The target was a DNA-binding transcriptional regulator of the MarR family from Kribbella, possibly represented here by a single domain. Its binding site was largely helical, mixing exposed hydrophobic side chains with charged ones and bordered by loops.

Target sequence: MTTDQTQWPLEAPASGADVLVALRFADRAARKAVSEELAGTGLHTGQELVLAKLLHLGSLPVAKLAKVLDVEVPTATKTTQRMEAAGLVRRVKNSTDARQVSIELTERGTELAQTVQEVFDRAGRRALSALTPEDRRVLRNLLWTITTTLEPDSHE

Starting binder, a three-helix miniprotein of 70 residues: SDEELAKFLLERIKKYVEKAKKNPKLEDFAYDAFFDIGKVFKILLKESDSPIIKEYYKEFKQLLKDFKNQ

A model of the two together, with the target as the first chain:
Amino acid sequence: MTTDQTQWPLEAPASGADVLVALRFADRAARKAVSEELAGTGLHTGQELVLAKLLHLGSLPVAKLAKVLDVEVPTATKTTQRMEAAGLVRRVKNSTDARQVSIELTERGTELAQTVQEVFDRAGRRALSALTPEDRRVLRNLLWTITTTLEPDSHE
Amino acid sequence: SDEELAKFLLERIKKYVEKAKKNPKLEDFAYDAFFDIGKVFKILLKESDSPIIKEYYKEFKQLLKDFKNQ
């Protein structure tokens, strides 16, 4: 039996399937890093994503918020009700349809949402800490190349 | 440069908005794109005083406002 040593980085040619698996593992690891950083903040499960979505998207009706959170409307409603009771969000009339009620951040909610943004920044630095600035630039460009190649209207 | 990245991201979001106008099934994707690209803009603005990046972000926010009002 021969002993085979695998050294990183690997020298073997990369296949398309190999690369896509690596991408999936990297994404999963990055999501875990964010989750670990969030655990240190004391935020309740689910509230951090609501805070982040409202920070970057502005006020949203509960139904739209549910869609962007990828949860059912009753789940979004219960979460926003708890956050309203905690003073993190408020209900306002929708600016384009006064019959709709939208959820927006309070000042306290905005401060907490900025903490969540800092978690994203910190997790990103941790995830990429083994990469040089040049590696990061190349990786970002390669990932966008994959993205734009696969979009239906991205052909040159 | 960070200004080139900001411009690239602004052009990406314009494309996603146009696609969502033509196909309502892409609306949720466009919202996801605004969210993710918005996070990158906030990092760029924290790390830079560039008037060009600030102007791109202003345009980005206007695009989001218009998109939400459709």
């Amino acid at each position: 039996m021969t002993t085979d040593q695998t050294q990183w980085p690997l020298e073997a040619p990369a296949s398309g399937a190999d690369v896509l698996v690596a991408l999936r593992f990297a994404d999963r690891a990055a999501r875990k890093a964010v989750s670990e950083e969030l655990a240190g903040t004391g935020l309740h499960t689910g509230q951090e994503l609501v805070l982040a979505k409202l920070l970057h998207l502005g006020s949203l009706p509960v139904a739209k918020l549910a869609k962007v959170l990828d949860v059912e409307v009753p789940t979004a409603t219960k979460t926003t009700q708890r956050m309203e009771a905690a003073g993190l969000v408020r209900r306002v009339k929708n600016s384009t349809d006064a019959r709709q009620v939208s959820i927006e951040l309070t000042e306290r909610g905005t401060e907490l949402a900025q903490t969540v943004q800092e978690v994203f920044d910190r997790a990103g630095r941790r995830a990429l800490s083994a990469l040089t600035p040049e590696d990061r630039r190349v990786l970002r460009n390669l990932l966008w190349t994959i993205t734009t190649t696969l979009e239906p209207d991205s052909h040159e | 440069s960070d200004e080139e990245l900001a411009k690239f991201l602004l052009e990406r979001i314009k494309k996603y908005v146009e696609k969502a106008k033509k196909n309502p099934k892409l609306e949720d994707f466009a919202y996801d794109a605004f969210f993710d690209i918005g996070k990158v803009f906030k990092i760029l603005l924290k790390e830079s005083d560039s008037p060009i990046i600030k102007e791109y972000y202003k345009e980005f926010k206007q695009l989001l406002k218009d998109f939400k009002n459709q």

The binder's first helix lay against the target's Arg140, Trp144 and Glu151, while its second and third met the stretch from Ala52 to Val68. Every structure and outcome here was computed, and none was measured in a laboratory.

## Round 1

Binder tyrosine 31, which rested on the target's Leu57, Lys64 and Val68, was changed to tryptophan, and leucine 64, also on Leu57, to glutamine. Predicted binding moved downward. Trp31 additionally reached target Leu60 and Gln64 hydrogen-bonded to the His56 backbone, but binder Glu27 lost its salt bridge with Lys64. That loss, or extra polarity beside Leu57, may have outweighed the gains.

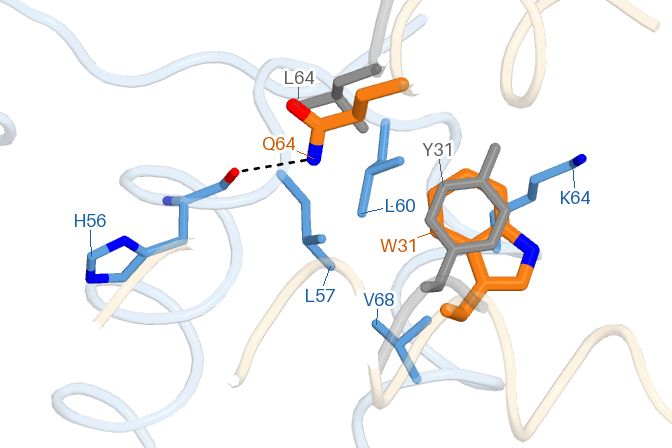
Tyrosine 31 to tryptophan and leucine 64 to glutamine near target His56, Leu57, Leu60, Lys64 and Val68, with old side chains gray, new ones orange and target residues blue. The close-ups each come from a single predicted structure, whose polar contacts are dashed; only those that persist from model to model count as bonds in the text.

## Round 2

Leucine 5, lying against target Arg140, became tyrosine, and isoleucine 37, without a stable contact, became phenylalanine. This binder was predicted to outperform the starting design and became the current lead. Tyr5 kept Arg140 and both packed against and hydrogen-bonded to target Trp144, which Phe37 also reached. Surrounding an exposed indole with aromatic rings plausibly helped, although the two contributions could not be separated.

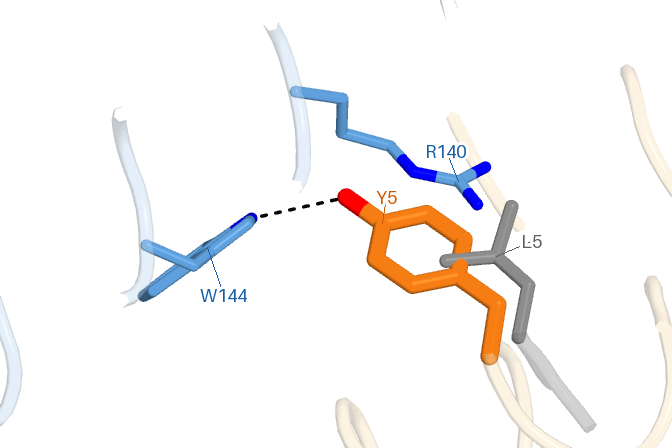
Leucine 5 to tyrosine, beside target Arg140 and Trp144.

## Round 3

Leucine 9 and aspartate 28, which grazed target Trp144 and Lys67 respectively, both became lysine. All told, the variant was predicted to bind far more weakly. Lys9 settled against Trp144, while binder Tyr5 and Phe37 lost their packing there. Disruption of that aromatic cluster was a likely cost, and Lys28 also put positive charge near Lys67.

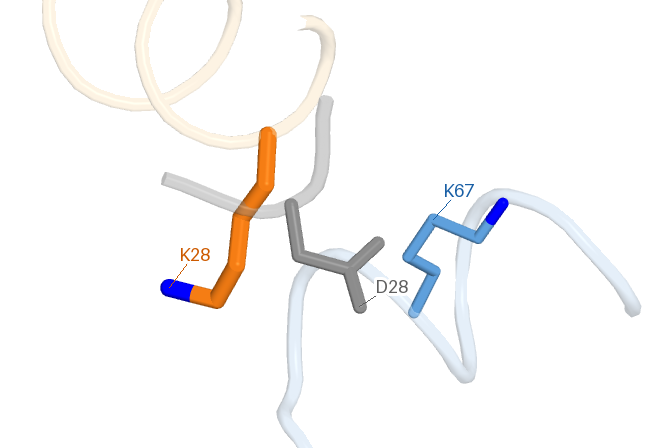
Aspartate 28 to lysine, beside target Lys67.

## Round 4

Aspartate 32, salt-bridged to target Lys53, was mutated to asparagine, and glycine 38, marginally touching His56, to aspartate. In predicted binding the result was superior to the current lead, and replaced it. Asn32 held Lys53 by a hydrogen bond, and Asp38 packed against and hydrogen-bonded to His56. Supplying a polar partner where glycine offered no side chain may have compensated for the lost salt bridge and for binder Lys39 releasing Gln117 and Phe120.

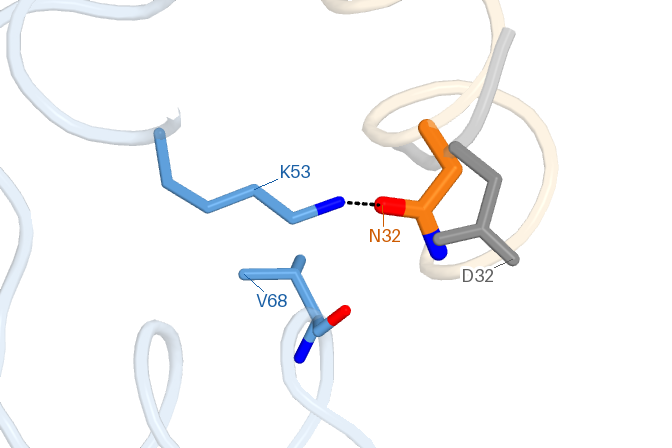
Aspartate 32 to asparagine, with target Lys53 and Val68.

## Round 5

Lysine 19, resting on target Glu156, became glutamate, and isoleucine 43, brushing Asp121, became valine. Predicted binding moved in neither direction, and the current lead stayed. Neither new residue made a lasting contact, suggesting that these peripheral interactions were worth little.

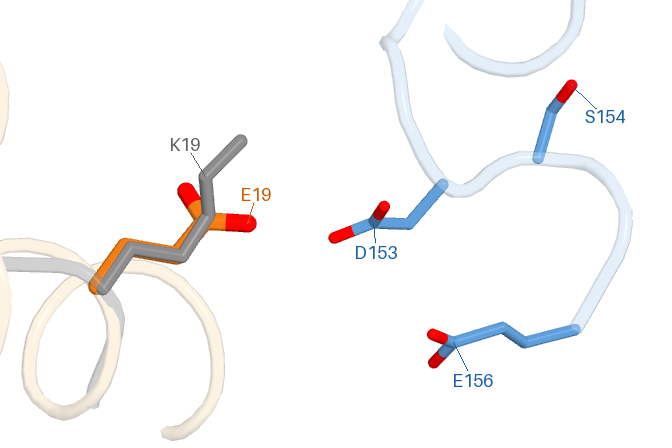
Lysine 19 to glutamate, near target Asp153, Ser154 and Glu156.

## Round 6

Phenylalanine 8, packed against target Trp144, was changed to histidine, and lysine 19, on Glu156, to valine. The pair was predicted to underperform the current lead by a wide margin. Neither replacement held the target, the binder shifted, and its Tyr5 packing with Trp144 and Tyr16 hydrogen bond to Glu151 disappeared. Since position 19 had tolerated glutamate, losing the hydrophobic ring was the likelier cause, though valine may have contributed.

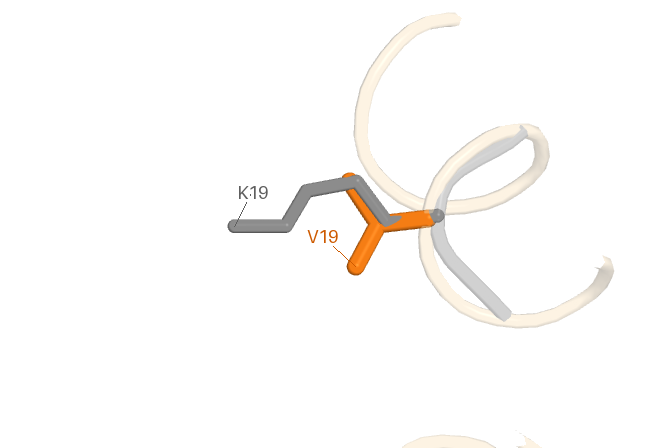
Lysine 19 to valine, with the earlier binder superimposed on the new pose and no target residue near enough to draw.

## Round 7

Aspartate 28, by now salt-bridged to target Lys64 and touching Lys67, became glycine, and lysine 39, against His56, became methionine. Overall, the variant was predicted to bind more strongly, and both mutations were kept. Met39 spanned His56 and Gln117, an uncharged chain perhaps being easier to bury there. Gly28 only skimmed Lys67, but binder Glu27 gained a salt bridge to it, while Phe8 reached target Thr148 and Tyr31 reached Leu60. The benefit may therefore have been partly indirect.

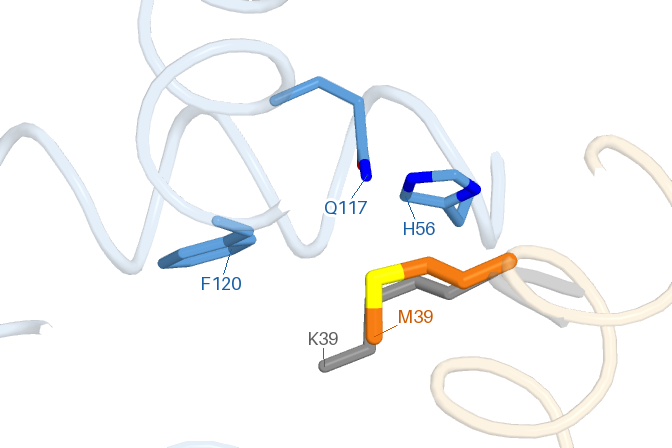
Lysine 39 to methionine, among target His56, Gln117 and Phe120.

## Round 8

Phenylalanine 34, just touching target Leu57, became alanine, and phenylalanine 35, seated among Ala52, Lys53, His56 and Leu57, became tryptophan. The modelled binder was inferior to the current lead. Trp35 kept those neighbors, added Phe120 and hydrogen-bonded to the Ala52 backbone, so contacts did not explain the decline. Ala34 may have removed internal support, or the larger ring may have fitted with strain.

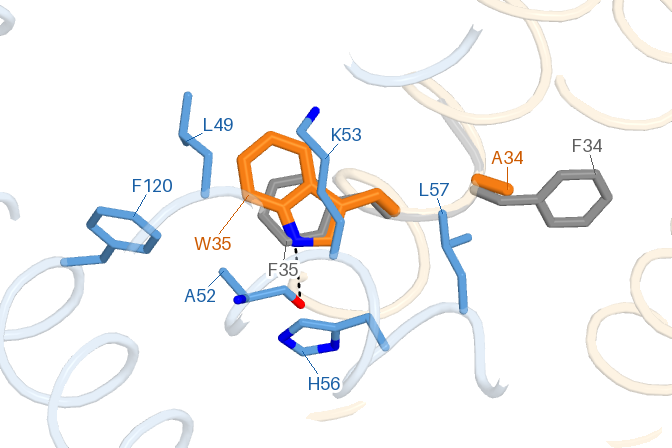
Phenylalanine 35 to tryptophan and phenylalanine 34 to alanine, near target Ala52, Lys53, His56, Leu57 and Phe120.

## Round 9

Lysine 19, now flanking target Glu151, Pro152 and Ser154, was again changed to glutamate, and lysine 61, grazing His56, to arginine. Computed binding held level, and neither mutation was retained. Glu19 found no partner, while Arg61 hydrogen-bonded to the His56 backbone. Such a bond at the rim may have gained little over bonding to water.

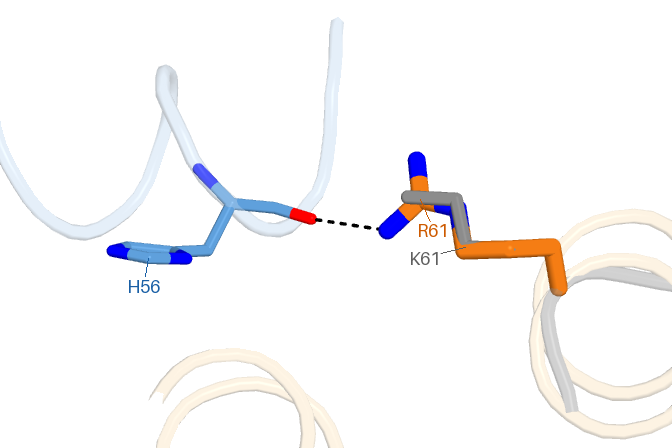
Lysine 61 to arginine, beside target His56.

## Round 10

Leucine 9, at the edge of target Trp144, became valine, and lysine 22, brushing Ser154 and His155, became methionine. This binder matched the current lead in predicted binding and did not replace it. Both residues lost their faint contacts, which apparently had contributed little.

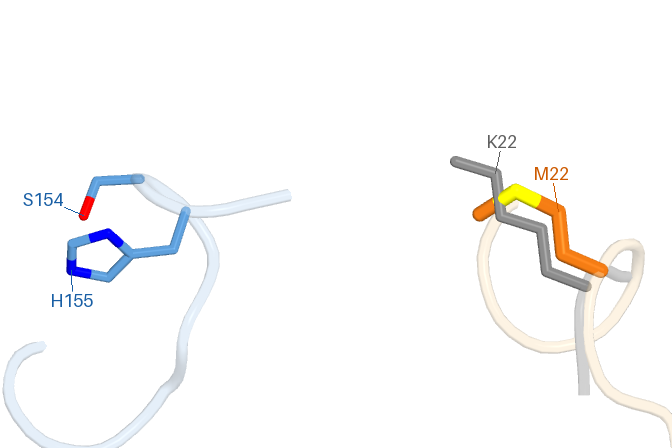
Lysine 22 to methionine, near target Ser154 and His155.

## Round 11

Aspartate 38, hydrogen-bonded to target His56, was mutated to tyrosine, and methionine 39, on His56 and Gln117, to glutamate. Taken together, the mutations were predicted to weaken binding. Both residues still touched His56, but the hydrogen bond and the Gln117 contact were gone. Moving the acid one position along evidently did not reproduce its interaction.

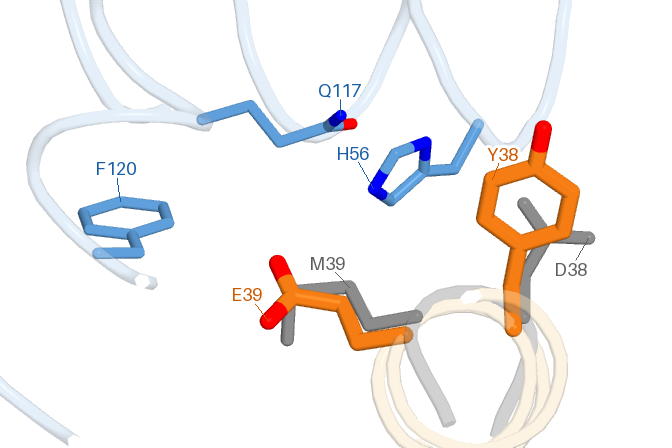
Methionine 39 to glutamate and aspartate 38 to tyrosine, with target His56, Gln117 and Phe120.

## Round 12

Lysine 42, lightly touching target Leu55 and His56, became serine. Lysine 68, which hydrogen-bonded to the Leu57 and Ser59 backbone and lay on Leu60, became glutamine. For binding, the design was expected to be inferior to the current lead. Ser42 barely reached His56, and Gln68 kept Leu57 and Leu60 but lost Ser59. Lysine's long, charged arm probably suited the loop's backbone carbonyls better.

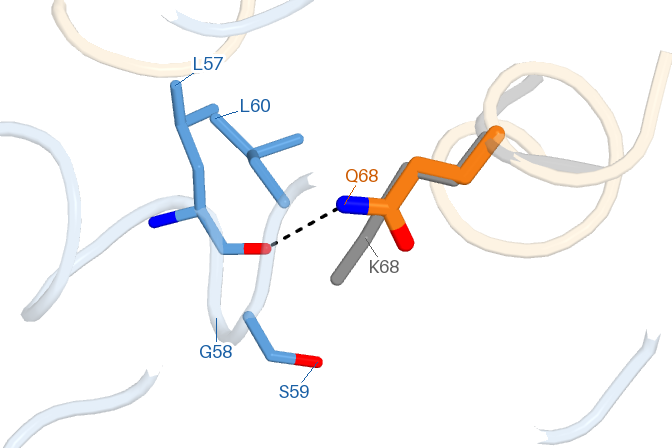
Lysine 68 to glutamine, against target Leu57 through Leu60.

## Round 13

Lysine 19, loosely beside target Glu151, Pro152 and Ser154, became isoleucine, and lysine 68, bonded to the Leu57 and Ser59 backbone, became tryptophan. Predicted binding fell steeply. Ile19 made no stable contact. Trp68 kept the Ser59 bond and spread over Leu60, Pro61 and Asn94, but lost the Leu57 bond. Added surface seemed a poor substitute, although a branched hydrophobic residue at position 19 had also featured in round 6.

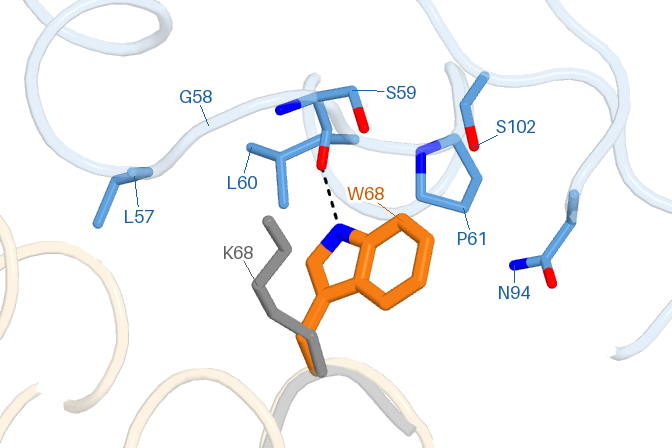
Lysine 68 to tryptophan, near target Leu57, Ser59, Leu60, Pro61 and Asn94.

## Round 14

Tyrosine 5, engaging target Arg140 and Trp144, became lysine, and arginine 12, on Thr148 and salt-bridged to Glu151, became threonine. The modelled binder underperformed the current lead. Lys5 brought a like charge close to Arg140, and Thr12 had no steady partner. Both repulsion and lost contacts could have contributed.

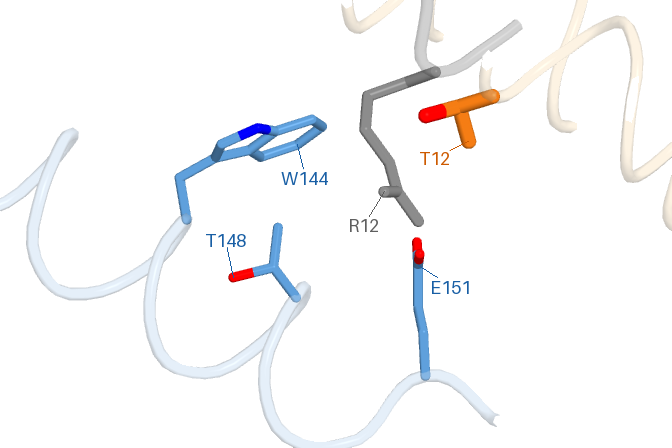
Arginine 12 to threonine, near target Trp144, Thr148 and Glu151.

## Round 15

Arginine 12, the partner of target Thr148 and Glu151, became tryptophan, and asparagine 32, now hydrogen-bonded to Lys53 and the Val68 backbone, became leucine. All told, weaker binding was predicted. Trp12 packed against Trp144 and Leu32 against Val68, but the original polar bonds vanished, as did binder Tyr16's bond to Glu151. Hydrophobic contact apparently did not repay leaving those polar groups unpaired.

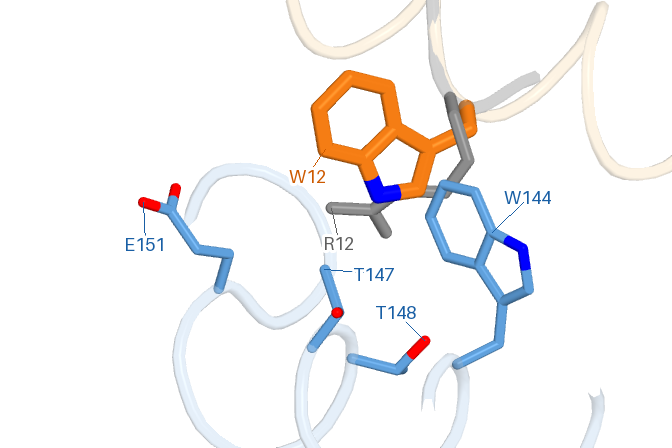
Arginine 12 to tryptophan, beside target Trp144, Thr147, Thr148 and Glu151.

## Round 16

Tyrosine 5, on target Arg140 and Trp144, was changed to valine, and tyrosine 16, hydrogen-bonded to Glu151, to phenylalanine. In computed binding the variant was inferior to the current lead. Val5 scarcely reached Arg140 and missed Trp144, while Phe16 still lay on Glu151 but had no hydroxyl to bond with it. Either tyrosine, or both, may have been missed.

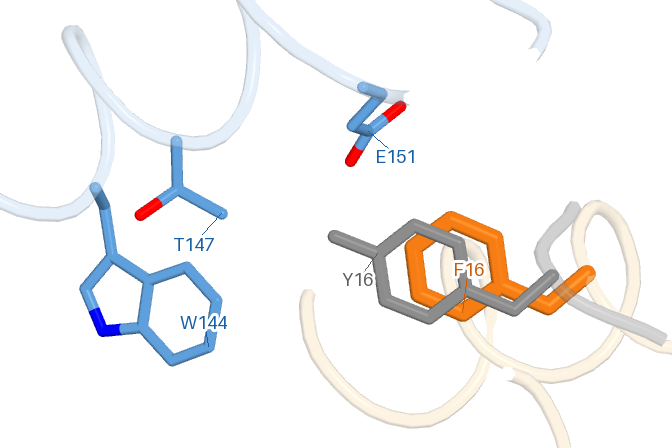
Tyrosine 16 to phenylalanine, near target Trp144, Thr147 and Glu151.

## Round 17

Asparagine 32, linking target Lys53 and the Val68 backbone, became tyrosine, and lysine 42, grazing Leu55 and His56, became glutamate. Predicted binding dropped sharply, and the binder adopted a different pose. Tyr32 still bonded to Lys53 but packed on His56, while Glu42 met Ser154, in another part of the site. The bulky ring may not have fitted asparagine's place, though the charge reversal could also have been responsible.

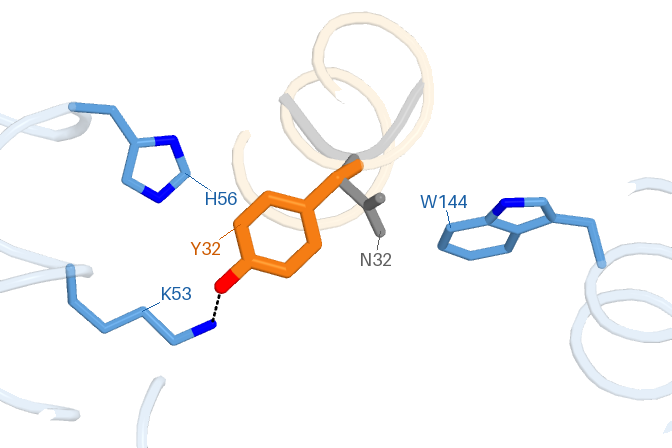
Asparagine 32 to tyrosine near target Lys53, His56 and Trp144, with the earlier binder superimposed on the new pose.

## Round 18

Tyrosine 5, against target Arg140 and Trp144, became glutamine, and lysine 68, on the Leu57 to Leu60 segment, became leucine. This binder was predicted to fall short of the current lead. Gln5 hydrogen-bonded to Arg140 but abandoned Trp144, and Leu68 kept only its Leu60 packing. Binder Tyr31 also released Leu57 and Leu60, and Phe8 left Thr148, suggesting that both ends of the interface had loosened.

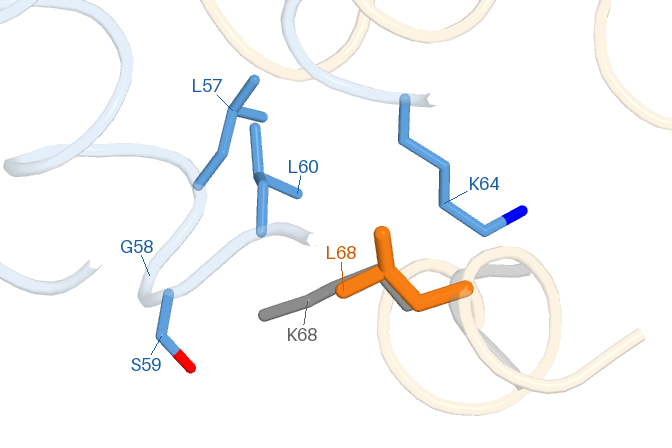
Lysine 68 to leucine, with target Leu57 through Leu60 and Lys64.

## The resulting interface

The best design came from round 7, combining the mutations of rounds 2, 4 and 7. It was predicted to bind far better than the starting binder, with a confidently modelled interface.

Final sequence: SDEEYAKFLLERIKKYVEKAKKNPKLEGFAYNAFFDFDMVFKILLKESDSPIIKEYYKEFKQLLKDFKNQ

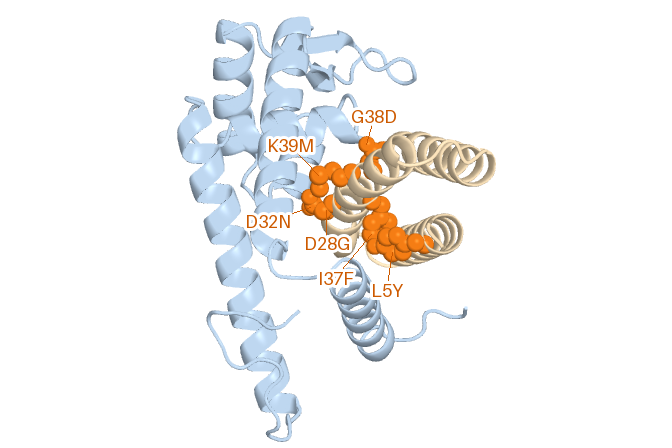
The whole final complex, with the target pale blue, the binder pale orange and the side chains that differ from the start as orange spheres.

The predictions favored two hydrophobic patches, each edged with polar bonds, although paired mutations left individual contributions uncertain. At the first, target Trp144 was best served by aromatic binder residues Tyr5, Phe8 and Phe37, with Arg12 and Tyr16 pairing with nearby Glu151. At the second, binder Tyr31, Phe35 and Leu64 covered target Leu57. Around them, the models preferred a compact polar residue at 32 for Lys53 and the Val68 backbone, aspartate at 38 and methionine at 39 for His56, and lysine at 68 for the Leu57 and Ser59 backbone. Binder Glu27 paired with target Lys64 and Lys67, and glycine was accommodated next to it at 28.

The predictions argued against positive charge facing target Arg140 or Lys67, against stripping aromatic rings from around Trp144, and against trading polar bonds for hydrophobic bulk. Tryptophan at binder positions 12, 31, 35 or 68 made new contacts but appeared only in designs predicted to bind more weakly. Peripheral positions 9, 19, 22, 43 and 61 each accepted at least one substitution with no predicted gain or loss.